Scientist: A phenylalanine stands out as the only aromatic residue at this site on an Actinomycetes esterase.

The target sequence is: MPGITDGLDPELAAAFAAVPKAANGTLLDLSDIPGLRAQMRAAVSTSAPDPRVEIETRHIPREDGTELEVVLYRPAGATQVLPVLLWFHAGAQVLGEDARADDAYHTGLALDLGCVLAAVVYRLAPETPAPGAAEDGYLAYTHLVARAGAYRIDPDRIGLAGASGGGAPAAATALMVRDRNDPRPCLLGLLYPMLDDRLETPSSFEITAEVVLARPDIQLAWAAVLGDRVGKDVHPYAAPGRATDLAGLPDTFVAVAQFDVLRDEGMEFARSLNAAGVPADLHLYARAFHAWDRFAPASALSRAFEQTWRDFLRRNLHRS

The starting minibinder, 63 residues long, is: MADLTPEERRAYIRRLVEEKYKRYKEDGDDGDDDILKTLIIIFIALFFGMEVSDDAVDFLERL

The two are predicted to dock like this:
């Protein structure tokens, strides 16, 4: 790997070298999304629930008669009113059919933060183009606010957070909530987020091959998400990085990795938040690559990131 | 043999994927696309915290 491998943190370089990659350098074959989903389903089985949490699946009706699935992880035996983290999973907005696939991660957050983790099983592209995923986030959010007593949750302490592809629907949900005059979420968390379909940033041109996530991968993801809107003017609810006015969004955390296609668009979103008067933390992790915390969770850089991000969550989920 | 915890099982499978991928690269034998595809899919399942099926583990062990 010219340049990138030499610049990685040593623990991350070892993990990076071990990642299986296709001949074209991609980790995922996004040119055949149905095939990829079928192969993943064939390789997996259902995991046993972790007894430290109570897992509950709720089906929320959409206006068209279909149902949104939200999977709730509540610390076992916690009878008190809790804050909520509404979670928008990774997967380039084309993967992530089953929230239970990430039970360990969801459980860990719920237990560590003393909160309900609400995993949004948002509709996926290309079957549902953007902003369908963001509309699902909005529906989940407003449902939880309206039904807070029934869920034993505090409607004033519901945060939104997303990783990678989930960054778009998380940020767009925050925009919708603001624009529709609903109660403000207590936080927005964006972990190496996919936000901007234009791919005009320096980082999007620097990261072209032989990485976990490269420019061609993101181009295919946006093609699925936008369909015939690729290259055209696109609403911020589909591509939040296009939003020109971020005033009124909640306190926000943005984390980006140095060697990531998505680095600069995440940094620009944080800059725009601050310019609009929104408190926004920006953490650039030198020597890291996209989603390094999931590839090398035991590494020092991953632990540092997790601690900083969890401190932000605790501060905002447990303040009145 | 002693049963593995879920965490130990995932670590074992991850080591198998890494070993088989290293050997795949070293053999230099054309792109056997089916082997590489399978390694990638199992790795992605591990990445998402999914439970890898016994059939997939058997495949890895026989590689």
């Amino acid at each position: 790997m010219p340049g990138i491998t030499d610049g990685l943190d040593p623990e991350l370089a070892a993990a990076f070298a071990a990642v299986p990659k296709a001949a074209n350098g991609t980790l995922l074959d996004l040119s055949d999304i149905p095939g990829l989903r079928a192969q993943m389903r064939a390789a997996v089985s259902t995991s046993a629930p972790d007894p430290r949490v109570e897992i509950e699946t709720r089906h929320i009706p959409r206006e068209d008669g279909t149902e949104l699935e939200v999977v709730l992880y509540r610390p076992a035996g916690a009878t008190q009113v809790l804050p909520v983290l509404l979670w928008f999973h990774a997967g380039a907005q084309v993967l992530g059919e089953d929230a239970r696939a990430d039970d360990a991660y969801h459980t860990g957050l719920a237990l560590d933060l003393g909160c309900v983790l609400a995993a949004v099983v948002y509709r996926l592209a290309p079957e549902t183009p953007a902003p369908g995923a963001a509309e699902d986030g909005y529906l989940a959010y407003t449902h939880l606010v309206a039904r807070a007593g029934a869920y034993r949750i505090d409607p004033d302490r519901i945060g939104l957070a997303g990783a990678s592809g989930g960054g778009a629907p998380a940020a767009a949900t925050a925009l919708m909530v603001r624009d529709r005059n609903d109660p403000r979420p207590c936080l927005l968390g964006l972990l190496y987020p996919m936000l901007d379909d234009r791919l005009e940033t320096p980082s999007s041109f620097e990261i072209t091959a032989e990485v976990v996530l490269a420019r061609p991968d993101i181009q295919l993801a946006w093609a699925a998400v936008l369909g015939d809107r690729v290259g055209k003017d696109v609403h911020p609810y589909a591509a939040p990085g296009r939003a020109t006015d971020l005033a009124g969004l909640p306190d926000t955390f943005v984390a980006v990795a140095q060697f990531d296609v998505l680095r600069d668009e995440g940094m620009e979103f944080a800059r725009s938040l601050n310019a609009a008067g929104v408190p926004a933390d920006l953490h650039l992790y030198a020597r890291a690559f996209h989603a390094w915390d999931r590839f090398a969770p035991a590494s020092a850089l991953s632990r540092a990131f997790e601690q900083t991000w969890r401190d932000f969550l605790r501060r905002n989920l447990h303040r009145s | 043999m002693a049963d593995l915890t879920p965490e130990e099982r995932r670590a074992y499978i991850r080591r198998l994927v890494e070993e088989k991928y290293k050997r795949y690269k070293e053999d230099g034998d054309d792109g056997d696309d089916d082997i590489l595809k399978t390694l990638i899919i199992i790795f992605i399942a591990l990445f998402f915290g999914m439970e890898v099926s016994d059939d997939a583990v058997d495949f890895l062990e026989r590689l």

How do they meet?

Colleague: Every structure and binding outcome here is computed, not measured. The binder's second helix lays hydrophobic side chains against target Pro20, Leu27, Met40 and that phenylalanine, Phe295. Its first helix reaches target Ala18, and the loop after its second helix forms backbone hydrogen bonds with target Ala43, Ser45 and Ala101.

Scientist: What does the first trial, E18Q+E51H, do?

Colleague: It is predicted to improve binding and becomes the running best. In the first helix, Gln18 rests on target Ala18 as the glutamate did. In the loop, His51 stays against target Ser45 and Ser47 and adds a backbone hydrogen bond with Ala101. That bond or the removal of negative charge may help, but neither change is tested alone.

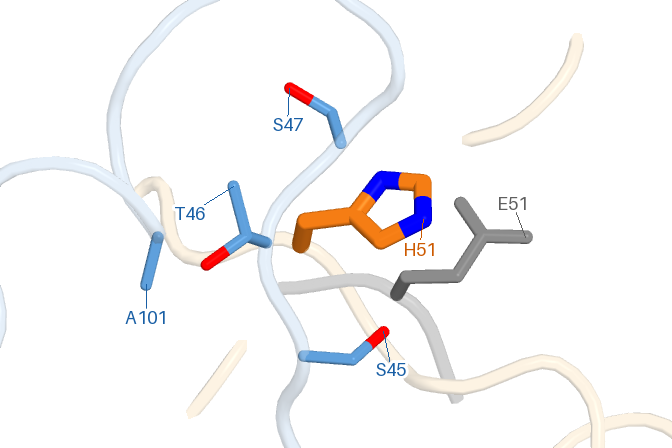
E51H is shown with the old side chain gray, the new one orange, and target Ser45, Thr46, Ser47 and Ala101 blue. Only one of the repeated predictions is pictured each time, with dashes for its possible hydrogen bonds; the description keeps to bonds found in a majority of the models.

Scientist: What about P6R+Y21R, both in the first helix?

Colleague: The pair is predicted to impair binding and is dropped. Binder Pro6 has no lasting target contact, while Tyr21 covers target Ala18, Val19 and Pro20. Losing that ring may be the cost, though the variant cannot be placed reliably enough to tell.

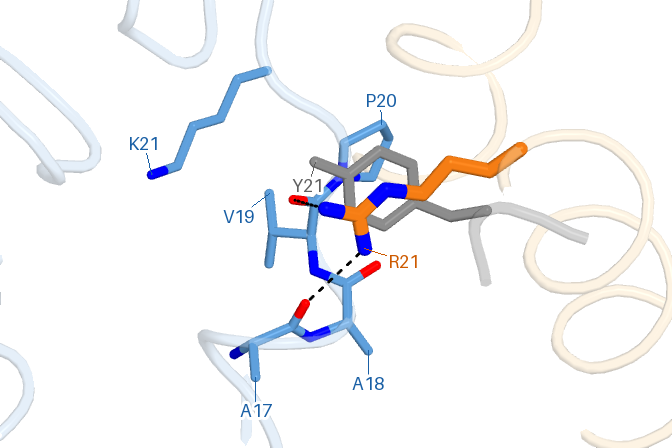
Y21R is shown with target residues Ala17 through Lys21.

Scientist: And A45W+M50R?

Colleague: This is predicted to destabilize the complex greatly, so the running best stands. Binder Ala45 only grazes target Met40 and Val44, while Met50 in the loop lies against both and Ala101. A bulky ring and a charge may fit this nonpolar patch poorly, but the variant's position is too uncertain to show new contacts.

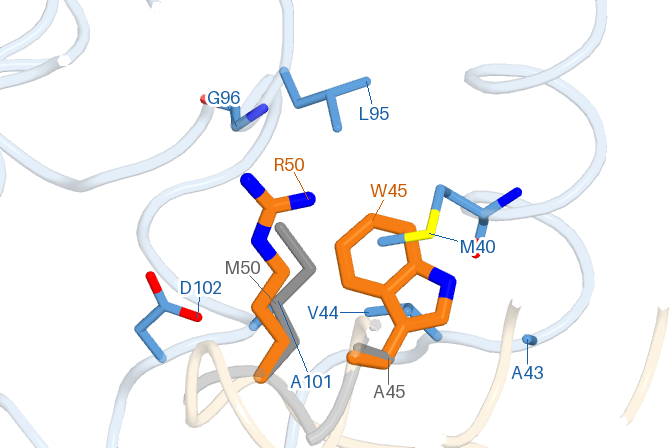
A45W+M50R is laid onto the earlier design's pose, near target Met40, Val44, Ala101 and Asp102.

Scientist: How does Q18L+F48W fare?

Colleague: Predicted binding is about the same, and neither change is kept. Leu18 still touches target Ala18. In the second helix, Trp48 retains the phenylalanine's contacts with target Ala90, Gly91 and Leu95, adding Met40 and a backbone hydrogen bond to Arg294. The extra contact brings no evident benefit.

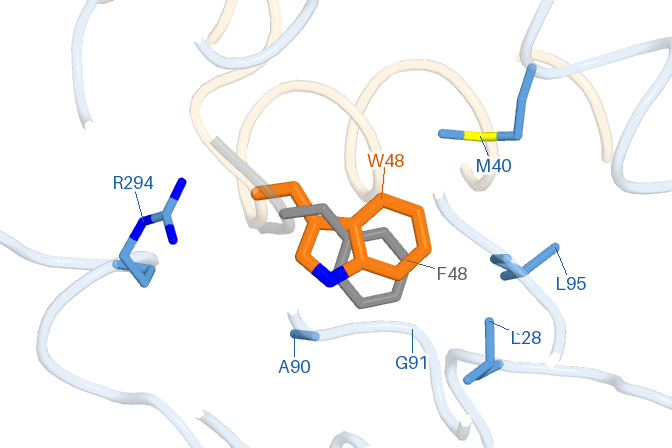
F48W is shown among target Leu28, Met40, Ala90, Gly91, Leu95 and Arg294.

Scientist: What happens with R14E+I42V?

Colleague: It is predicted to impair binding and is set aside. Arg14, in the first helix, leans on target Pro297, and Ile42, in the second, brushes target Ala43. Neither replacement holds a contact, so either the charge reversal or the shorter hydrophobic side chain could be responsible.

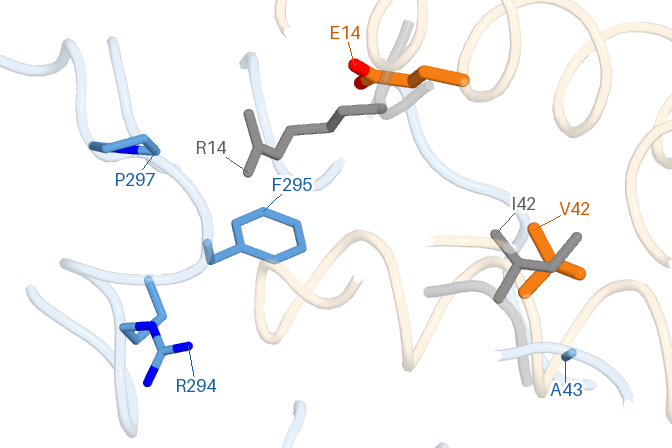
R14E+I42V is shown with target Ala43, Arg294, Phe295 and Pro297.

Scientist: And Q18R+F43L?

Colleague: The pair is predicted to destabilize the complex and is discarded. Arg18 still meets target Ala18, and Leu43, in the second helix, keeps target Val19, Pro20, Leu27 and Phe295. The contacts don't explain the result, although leucine may fill that hydrophobic space less well than a ring.

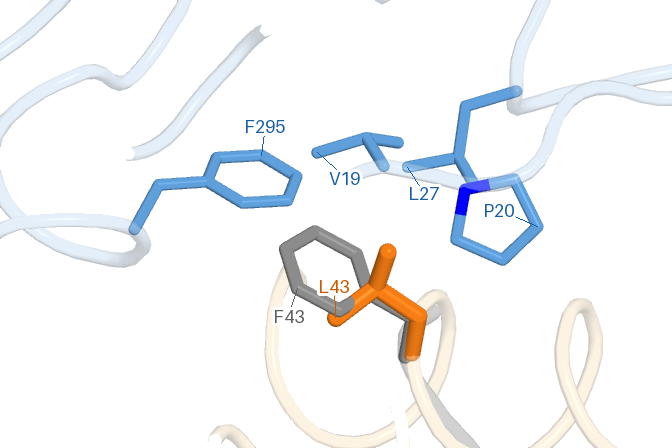
F43L is shown beside target Val19, Pro20, Leu27 and Phe295.

Scientist: What does H51L do alone?

Colleague: It leaves predicted binding essentially unchanged, so His51 stays. Leucine keeps the backbone hydrogen bond with target Ser45, loses the one with Ala101 and adds contact with Thr46. This suggests the position works largely through its backbone, and that the Ala101 bond is dispensable.

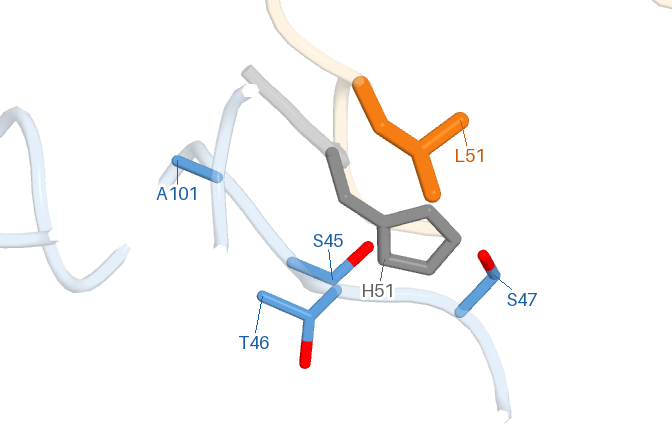
H51L is shown with target Ser45, Thr46, Ser47 and Ala101.

Scientist: How about R14Q+L36R?

Colleague: The complex is predicted to be about as stable, and the running best holds. Gln14 trades target Pro297 for Phe295 and a hydrogen bond to Ala15's backbone. In the second helix, Arg36 bonds to the backbone of target Lys21, which leucine hardly reached. Binder Val17 and Leu39 lose contact with target Pro20, perhaps offsetting those gains.

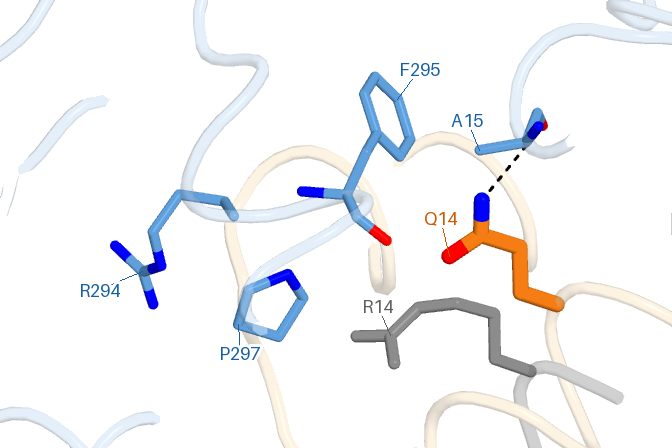
R14Q is shown near target Ala15, Arg294, Phe295 and Pro297.

Scientist: What comes of K37Q+T38F, in the second helix?

Colleague: This trial is predicted to stabilize the complex, and both changes carry forward. Neither old residue engages the target consistently. Gln37 now lies against target Gln39 and hydrogen-bonds to it, a natural pairing because amides both donate and accept. Phe38 has no settled contact, so the glutamine seems the likelier contributor, though it isn't isolated.

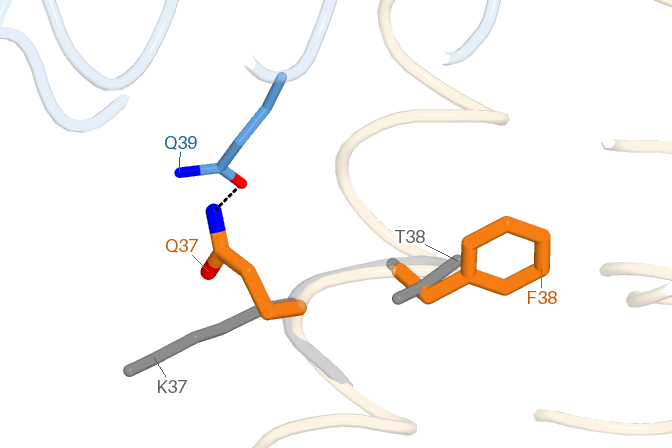
K37Q+T38F is shown with target Gln39.

Scientist: And F47L+M50Q?

Colleague: Together they are predicted to improve binding, giving a new running best. Late in the second helix, Leu47 gives up target Val212 and Ala291, keeps Phe295 and makes a backbone hydrogen bond to Arg294. Gln50 retains target Val44 and Ala101 but leaves Met40, which binder Phe48 picks up. The region may simply fit together better.

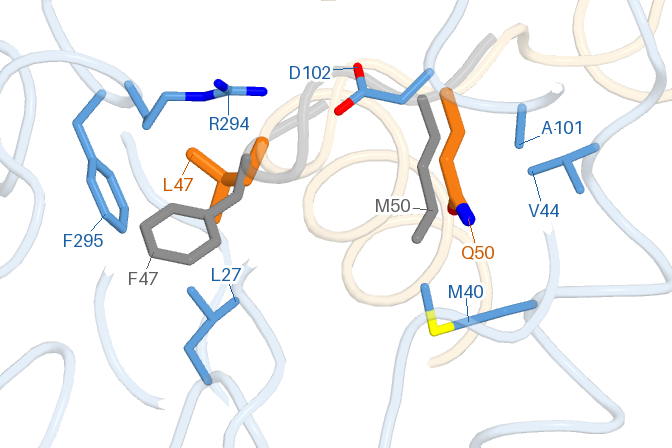
F47L+M50Q is shown with target Met40, Val44, Ala101, Asp102, Arg294 and Phe295.

Scientist: What about R14E+K25L, in the first helix?

Colleague: It is predicted to impair binding severely and is not kept. In the running best, Arg14 hydrogen-bonds to the backbones of target Arg294 and Phe295, whereas Glu14 merely skims Phe295. Leu25 loses the lysine's faint touch on target Ala17. Glutamate cannot donate hydrogen bonds to backbone carbonyls as arginine and glutamine can, which may explain why both trials containing it suffer.

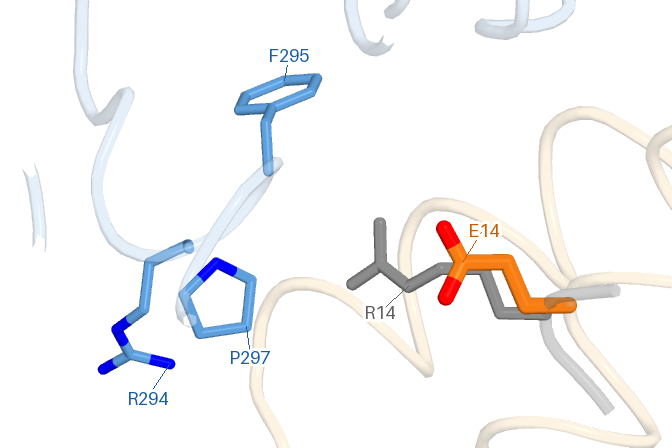
R14E is shown beside target Arg294, Phe295 and Pro297.

Scientist: How does L46A turn out?

Colleague: The change is predicted to stabilize the complex and is adopted. Neither side chain at this second-helix position holds a target contact, so the effect is presumably indirect. Binder Gln18 and Tyr21 gain hydrogen bonds to the backbones of target Ala18 and Lys21 respectively, while Arg14 loses its bonds. A smaller residue may let the helices settle differently.

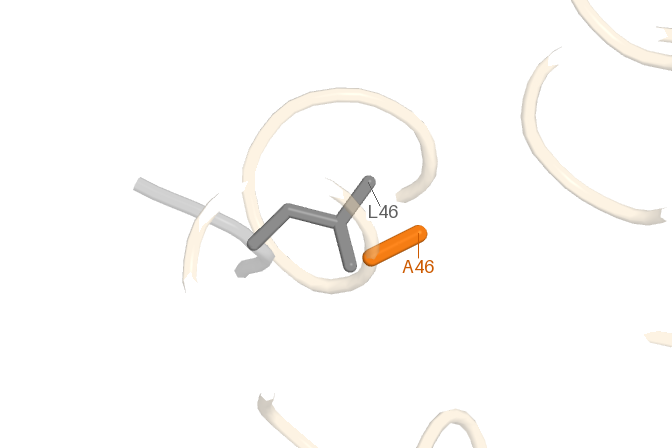
L46A is shown with no target residue near enough to draw.

Scientist: And D34A+H51T?

Colleague: Predicted binding hardly moves, and the pair is left behind. Binder position 34, early in the second helix, only grazes target Gln39 either way. Thr51 adds a hydrogen bond to target Ser47 and preserves the backbone pairing with Ser45, again suggesting a tolerant position.

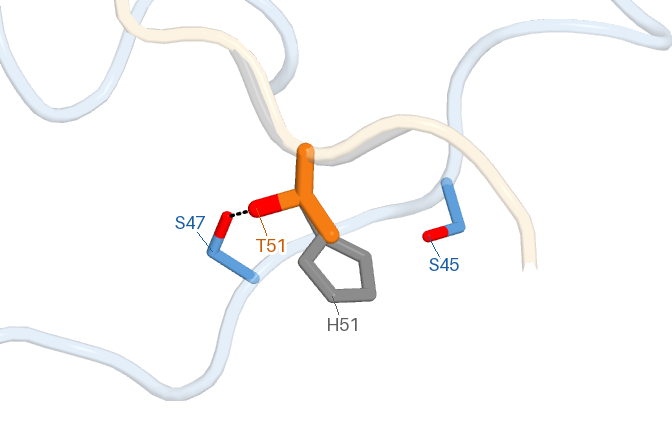
H51T is shown with target Ser45 and Ser47.

Scientist: What does D30E+I40V do?

Colleague: It is predicted to improve binding and becomes the running best. Binder loop position 30 has no stable contact before or after, and Val40 meets target Pro20, Lys21 and Leu27 just as isoleucine did. Elsewhere, binder Asp33 and Leu36 gain target Ala23, and Phe38 gains target Gln39. Valine might let the second helix sit closer, but the changed residues' own contacts offer no explanation.

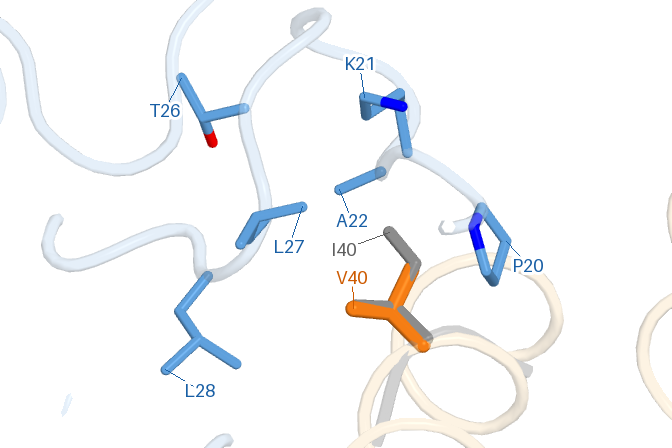
I40V is shown among target Pro20, Lys21, Ala22, Thr26, Leu27 and Leu28.

Scientist: How about Q37L+L47N?

Colleague: That pair is predicted to destabilize the complex sharply and is rejected. By now Gln37 hydrogen-bonds to the backbones of target Leu27 and Asp29 and nestles against target Leu28, Leu36 and Gln39. Leucine's side chain cannot make those bonds and keeps only Gln39. Asn47 scarcely reaches target Phe295, where Leu47 made hydrophobic contact. Either loss, or both, could matter.

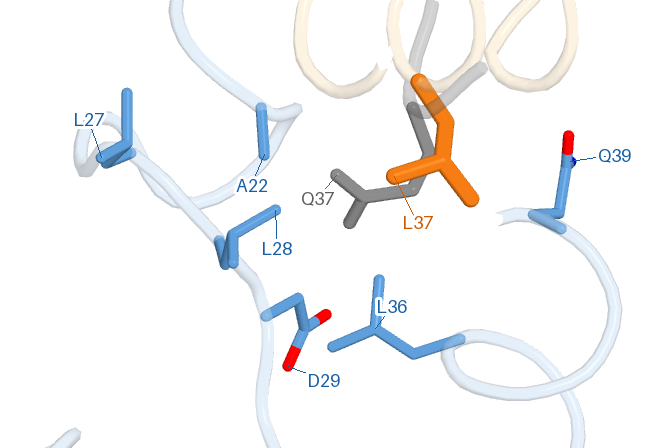
Q37L is shown with target Ala22, Leu27, Leu28, Asp29, Leu36 and Gln39.

Scientist: Which design is best overall?

Colleague: The one carrying E18Q+D30E+K37Q+T38F+I40V+L46A+F47L+M50Q+E51H. These changes are predicted to improve binding greatly over the start, and the interface is modelled with confidence.

Its sequence is: MADLTPEERRAYIRRLVQEKYKRYKEDGDEGDDDILQFLVIIFIAALFGQHVSDDAVDFLERL

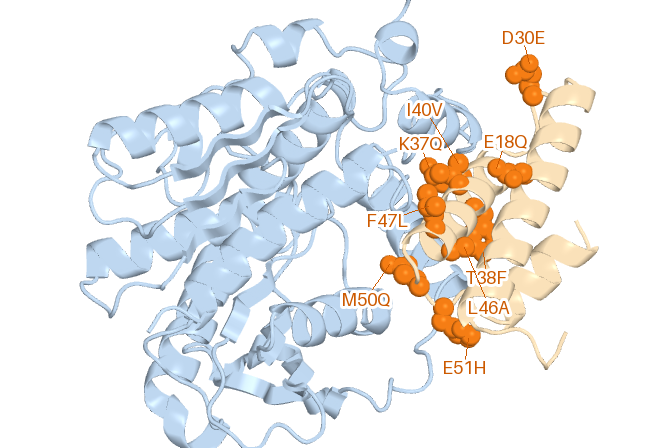
The whole final complex is shown with the target pale blue, the binder pale orange and side chains that differ from the start as orange spheres.

Scientist: So what does this target want from a binder?

Colleague: The predictions favor a hydrophobic face on the second helix. Val40 and Phe43 cover target Pro20, Phe38 and Ile41 lie along target Gln39, and Ile44, Leu47 and Phe48 gather around target Phe295. Bigger is not always preferred, since the best design has smaller residues at binder positions 40, 46 and 47.

Around that face, they favor hydrogen-bonding side chains: Gln18, Tyr21 and Gln37 for the target's backbone, and Gln50 for target Asp102. Binder loop positions 51 and 53 pair backbone to backbone with target Ser45 and Ala43, and position 51 accepts histidine, leucine or threonine.

In the binder, the predictions argue against glutamate at 14, arginine at 21, leucine at 37 or 43, asparagine at 47, and tryptophan at 45 with arginine at 50. Each warning comes from paired changes, so the blame on any single residue remains an inference.